# Side-chain changes in a nanobody against a YbjN domain-containing protein

The target was a YbjN domain-containing protein from Dermabacteraceae.

Target sequence: MPNGHSHDAAPAGNKLTIERLEESLERLGYAFVEDDDTPNVLRARFDHYPFTFAVAGEHSHILVVRGRWDELLSVQQKLEATRLCNHWNMERMWPKVYVRRENDSALGVYGELVFDYYYGVSDEAIDRAITCALSTTVAFFSSLSSQVSDQDEADT

Starting nanobody, numbered sequentially along the chain: QVQLQESGGGLVQPGGSLRLSCAASGDLRRVVSVGWYRQAPGHQRELVAVKSQGSYTKYTESVKGRFTISRDNARKMVYLQMNSLKPEDTAVYYCNAKKLTARDDFGGDEDYWGQGTQVTVSS

Modelled complex:
Amino acid sequence: MPNGHSHDAAPAGNKLTIERLEESLERLGYAFVEDDDTPNVLRARFDHYPFTFAVAGEHSHILVVRGRWDELLSVQQKLEATRLCNHWNMERMWPKVYVRRENDSALGVYGELVFDYYYGVSDEAIDRAITCALSTTVAFFSSLSSQVSDQDEADT
Amino acid sequence: QVQLQESGGGLVQPGGSLRLSCAASGDLRRVVSVGWYRQAPGHQRELVAVKSQGSYTKYTESVKGRFTISRDNARKMVYLQMNSLKPEDTAVYYCNAKKLTARDDFGGDEDYWGQGTQVTVSS
């Protein structure tokens, strides 16, 4: 344990909670489910892409919104997929995008936003965070789908 | 549990129109997409149209421009407007809803189906 660190409770006010995240999704009219295996994680699907919404951090103060592209790439596409993700990250503010090996033969592509609400967060800010994360991540996936399609056409 | 009941099928001449309706009931809170599938004799069931939460709508190529999926959330109805019908559209049409599961698998949605409604396009 680091010595000298404060043991103060999280600031009073509008703390992020999983219940408030659920309420936000309900206000926005979005269907979701609680994850079976992982507490403080909600699962959903938007525009056919799987998404998760998580409350994380030692003080339950971090909102993580993560989407996965609905297709899998072969591991032989890793360098090109990484280049596409780097290009997006360099040119766009949101989301953070990356590839991840899913198994011996396949890569997944992800978009992710992370928000730090240590000092609390309003309902309106939660709603905006969710809609921003969804819209920017779907925009990335749409861009990715278009670029992969162009590669297929070049090969024919 | 989700229950789906189709209606509006029938016999129509080529070039005609039909509107299929699907009444949804039960626990709809976790339904993330609705759609229409069809199955002709001797063929596998195929996607016709799907509408997912967000802005995603997809049609199979053979019906693009002729069919329109829509939904009325207040009435818990899903519709398929079918215009410019052709004999190859003859099939049983099934309403579908996909409900999220609590599993961690991204492909783990539950499918619910109606009983189907016959559409026959005869020359």

All structures and binding outcomes described here were computed, and none was measured.

## R103E

R103E probably left the binder holding the target less tightly, according to the prediction. In CDR3, R103 had hydrogen-bonded through its backbone to target R43, whereas the variant could not be placed reliably on the target. Glutamate can offer the same backbone bond, so the likelier cause was the reversal of charge near the target's acidic E34–D36 loop.

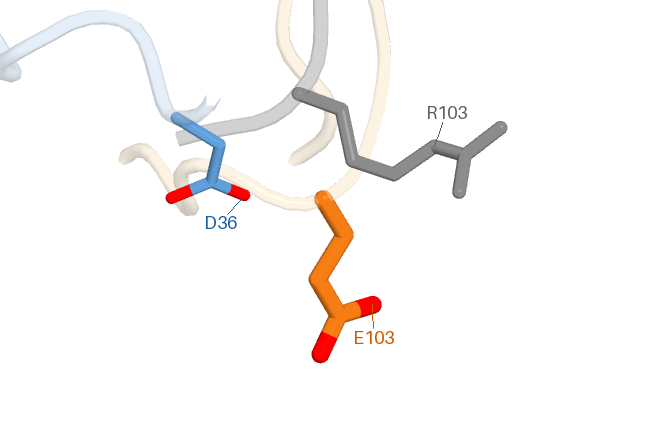
R103E beside target D36, with the old side chain in gray, the new one in orange and the target in blue. Each close-up shows one of several predicted models, with close polar atoms joined by dashes; the discussion ignores those that don't recur across predictions.

## G54R

Adding G54R to the starting design was expected to weaken binding. G54, in CDR2, had only grazed target D47, and with arginine there the model found no dependable binding mode. A long side chain may have been hard to accommodate, despite the prospect of pairing with the aspartate.

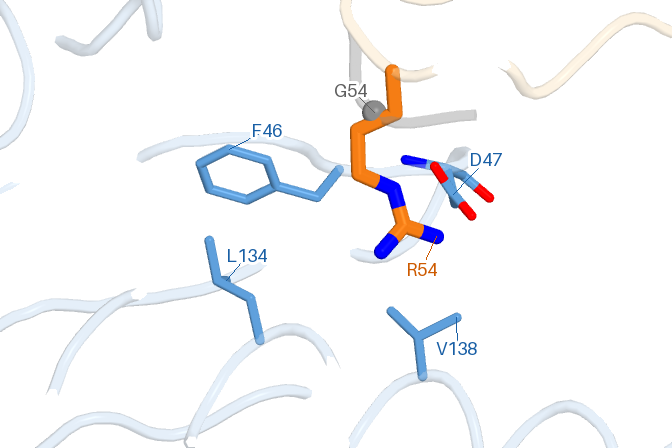
G54R laid onto the earlier design's pose, with target F46, D47, L134 and V138.

## Q53I

Built from the running best, the Q53I variant was predicted to be the weaker binder. Q53 of CDR2 had rested against target Y30, A31 and F46, hydrogen-bonded to the backbone of target A31 and R45, and paired its own backbone with that of target D47. Isoleucine has no side-chain amide to make such polar contacts, which may explain why no convincing complex emerged.

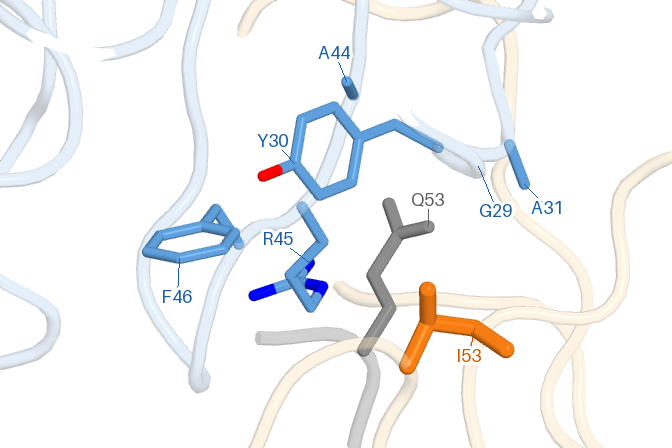
Q53I among target Y30, A31, R45 and F46.

## V31A

For V31A, the predicted affinity marked a decline from the running best. The binder's V31, in CDR1, had made only glancing contact with the target's A31, and the variant's placement was uncertain. So slight a contact did not explain the loss.

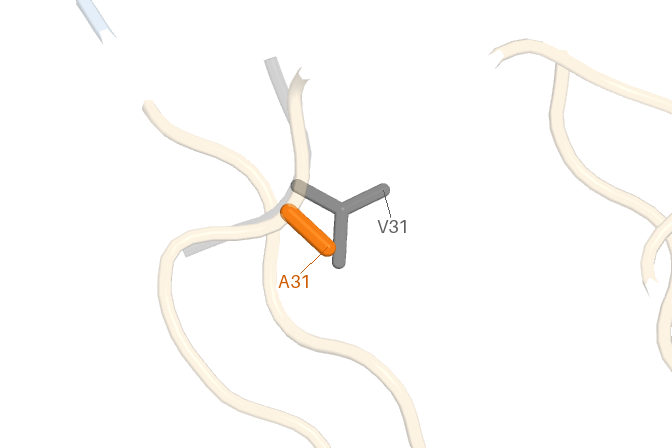
V31A, with no target residue near enough to be drawn.

## G54K

The G54K variant showed poorer modelled binding. As with arginine, glycine's light contact with target D47 gave way to a complex that could not be modelled with confidence. Together, the two results suggested that long, positive side chains did not suit this part of CDR2.

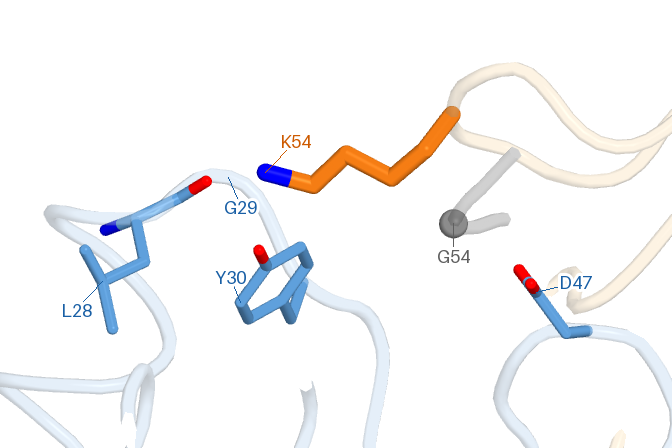
G54K laid onto the earlier design's pose, with target L28, G29, Y30 and D47.

## L100F

By the model's estimate, L100F probably loosened the binder's hold. L100 of CDR3 had nestled against target F32, V33 and A44, but the variant had no well-defined position on the target. Since phenylalanine is also hydrophobic, the size and rigidity of its ring were the more plausible difficulty.

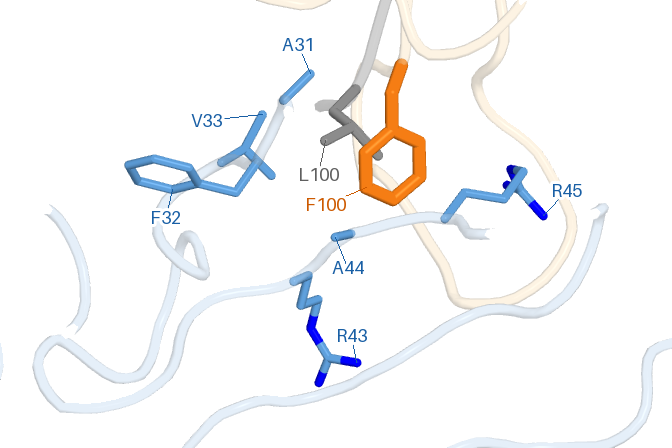
L100F with target F32, V33, A44 and their neighbours.

## Y56K

Adding Y56K was expected to make little difference to binding. In CDR2, Y56 had leaned on target D47 and H48, with a backbone hydrogen bond to D47. Lysine kept both interactions with D47 and lost the contact with H48, suggesting that the aromatic ring was dispensable. The change was not retained.

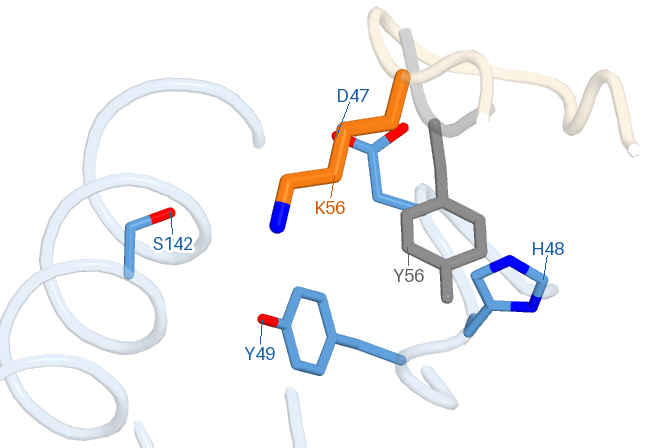
Y56K with target D47, H48, Y49 and S142.

## Q53V+A102Y

The Q53V+A102Y variant, again built from the starting design, was computed to bind more weakly. Valine removed the amide that had bonded to the backbone of target A31 and R45, while tyrosine put a large ring where A102 of CDR3 had lain against target D36. No reliable complex resulted. Either change could have been responsible, although Q53I had already shown position 53 to be sensitive.

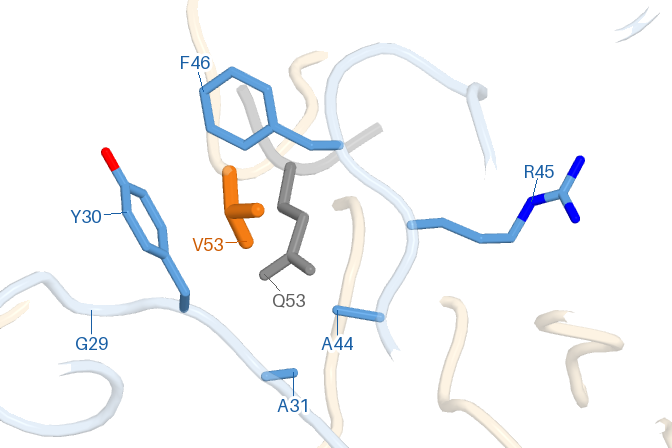
Q53V among target Y30, A31, R45 and F46.

## A102F+D109A

Predicted affinity for A102F+D109A fell below that of the running best. Within CDR3, A102 had contacted target D36, and D109 had formed a salt bridge with target R45. The variant's own contacts could not be established. Crowding at D36 and loss of the charge pair were both reasonable explanations, and this variant could not separate them.

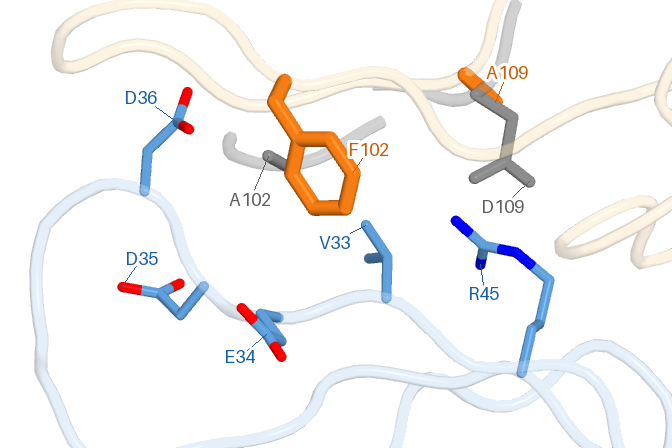
A102F+D109A laid onto the earlier design's pose, with target V33, E34, D35, D36 and R45.

## L100P+T101I

The L100P+T101I variant showed poorer binding in the prediction. L100 had covered target F32, V33 and A44, while its CDR3 neighbour T101 had merely brushed target V33 and R43. The variant settled into no trustworthy arrangement. Proline may have reduced the nonpolar contact and distorted the loop, though isoleucine could also have contributed.

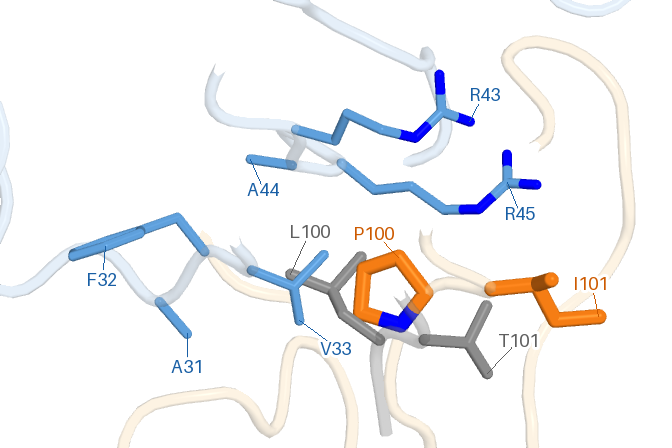
L100P+T101I with target F32, V33, R43 and A44.

## L100D+D104L

L100D+D104L probably left the binder less tightly bound, as modelled. It put a charge where leucine had met target F32, V33 and A44, and removed one from D104, a CDR3 residue at the fringe of target R43. Both changes seemed chemically ill matched to their surroundings, but the complex was too uncertain to interpret and neither was tried alone. The starting design remained the running best.

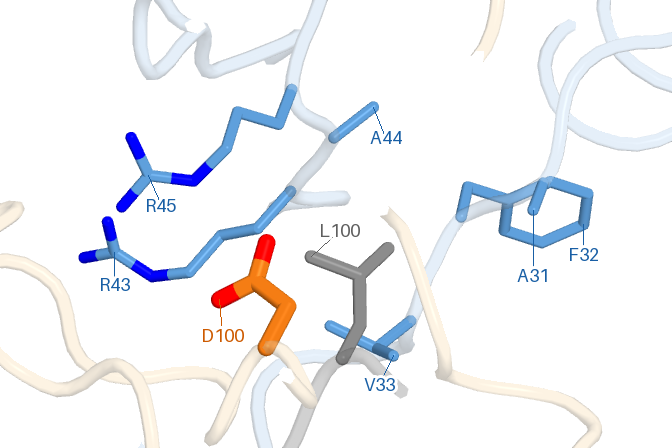
L100D with target F32, V33, A44 and their neighbours.

## R30T+R103K

Adding R30T+R103K was predicted to tighten binding. In CDR1, threonine preserved the contact that R30 had made with target V33. In CDR3, lysine gave up the backbone hydrogen bond to target R43 and only skimmed target D36 and R43, but unlike the earlier glutamate it kept a positive charge near the acidic loop. These contacts did not account for the gain, and neither change could be credited alone. Both were carried forward.

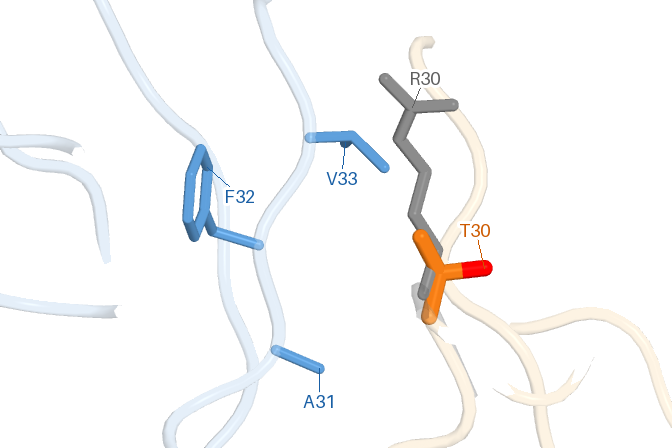
R30T with target A31, F32 and V33.

## A102G

The A102G variant was built from the new running best and was computed to be the stronger binder. In that parent, A102 had both rested on target D36 and shared a backbone-to-backbone hydrogen bond with it. Glycine kept only the bond, while binder Q53 recovered the backbone pairing with target D47 seen in the starting design. A smaller, more flexible residue may have let both loops seat more easily, consistent with the poorer results for variants carrying aromatic rings here. A102G was kept.

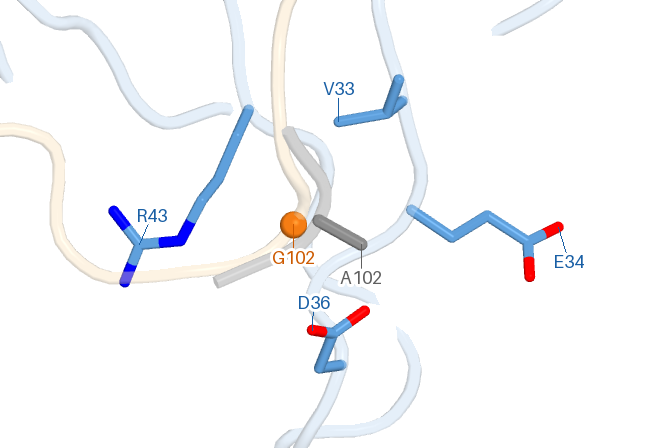
A102G with target V33, E34, D36 and R43.

## T101R

For T101R, the predicted affinity marked an improvement over the running best. Arginine, like threonine before it, made only marginal contact with target V33 and R43, so direct contacts offered no explanation. Longer-range attraction to the target's acidic loop was one possibility. T101R joined the retained changes.

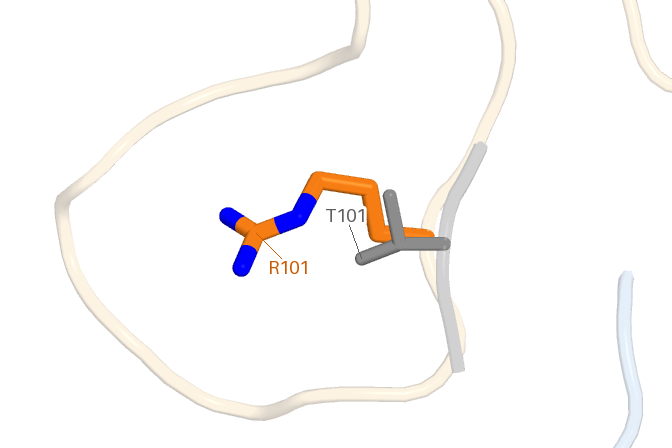
T101R, with no target residue near enough to be drawn.

## G54T

The G54T variant showed essentially unchanged binding in the model. Where glycine had scarcely reached target F46 and D47, threonine lay against F46 and hydrogen-bonded to D47, and binder V32 gained contact with target R45. However, binder S52 and Q53 lost their hydrogen bonds to the backbone of target D47. The gains and losses appeared to cancel, and glycine stayed.

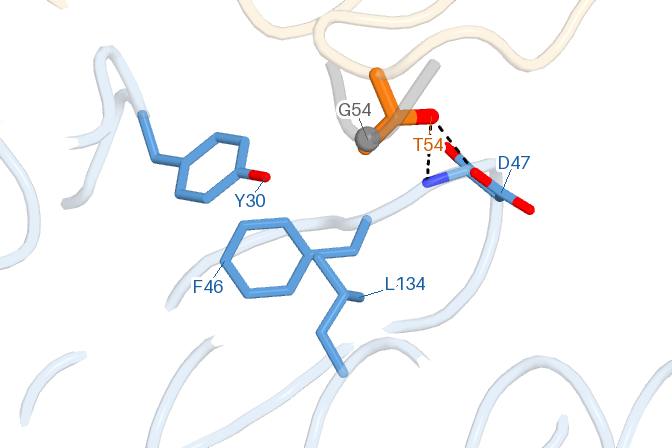
G54T with target Y30, F46, D47 and L134.

## R101G+F106Y

R101G+F106Y was predicted to leave the binder holding the target far less tightly. Glycine lost a faint contact with target R43 and still grazed target V33. Further along CDR3, tyrosine kept the contacts of F106 with target R68 and L72 and added a hydrogen bond to R68. Binder V32 also met target R45, and the backbones of binder S55 and Y56 bonded to target D47.

These added contacts did not explain so large a decline. Lost charge, excess flexibility from adjacent glycines at 101 and 102, or the cost of burying a hydroxyl might each have mattered. Neither change was kept.

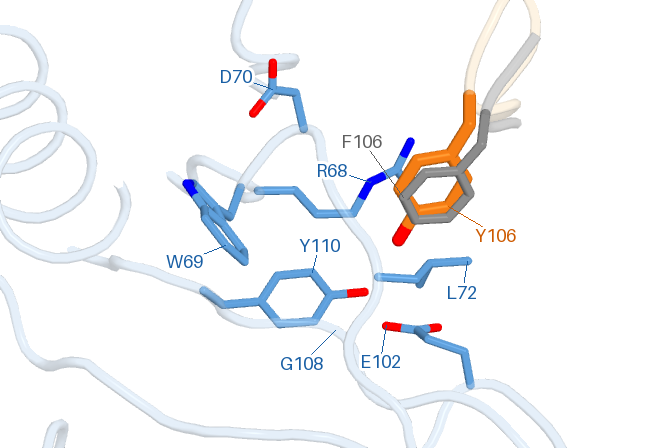
F106Y with target R68, W69, D70 and L72.

## S55H+F106M

Adding S55H+F106M was expected to leave binding about the same. In CDR2, serine's slight contact with target D47 became a hydrogen bond from the histidine's backbone. Methionine at 106 stayed against target L72 but lost the ring's contact with target R68. The changes may have offset one another or each mattered little, and the running best stood.

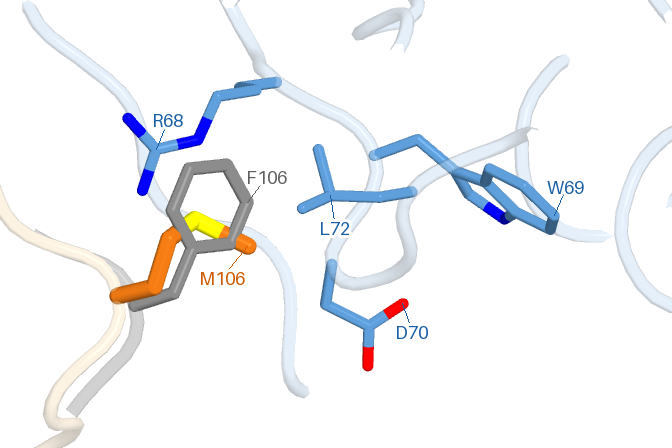
F106M with target R68, W69, D70 and L72.

## The final design: R30T+T101R+A102G+R103K

The best design overall was predicted to bind far better than the starting nanobody, although its interface was modelled with only moderate confidence.

Final sequence: QVQLQESGGGLVQPGGSLRLSCAASGDLRTVVSVGWYRQAPGHQRELVAVKSQGSYTKYTESVKGRFTISRDNARKMVYLQMNSLKPEDTAVYYCNAKKLRGKDDFGGDEDYWGQGTQVTVSS

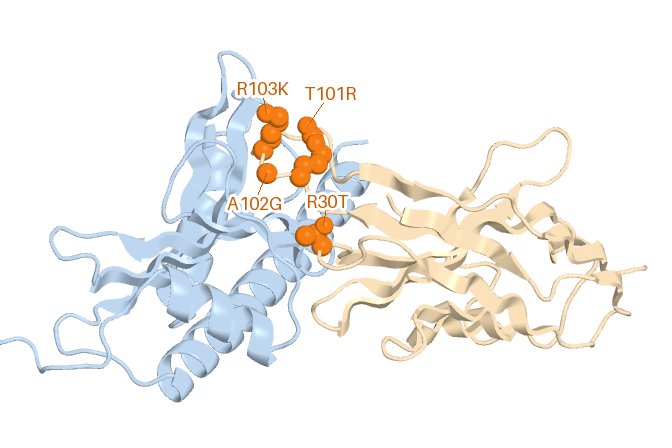
The whole final complex, with the target in pale blue, the binder in pale orange and the side chains changed from the start as orange spheres.

## What the predictions favored

The modelled interface depended most clearly on binder Q53 and L100. Position 53 favored an amide able to bond to the target backbone at A31 and R45. Position 100 favored a medium-sized aliphatic side chain against target F32, V33 and A44.

Complementary charges surrounded these anchors in the final model. Binder R29 paired with target E26, K103 with target D36, D104 with target R43 and R68, and D109 with target R45. Binder F106 added a nonpolar contact with target R68 and L72. Of these positions, only 103 was changed on its own. In the stretch of CDR3 near the acidic loop, the predictions favored glycine at 102 between positive residues at 101 and 103. CDR2 tolerated threonine at 54 and lysine at 56 without benefit.

The predictions argued against branched hydrophobic residues at 53, long positive residues at 54, alanine at binder position 31, phenylalanine at 100 and glutamate at 103. With less certainty, because the changes came in pairs, they also disfavored proline or aspartate at 100, aromatic rings at 102 and removal of the acids at 104 and 109. The combination R101G+F106Y was strongly disfavored despite its extra hydrogen bonds, so added contacts alone were a poor guide to predicted affinity.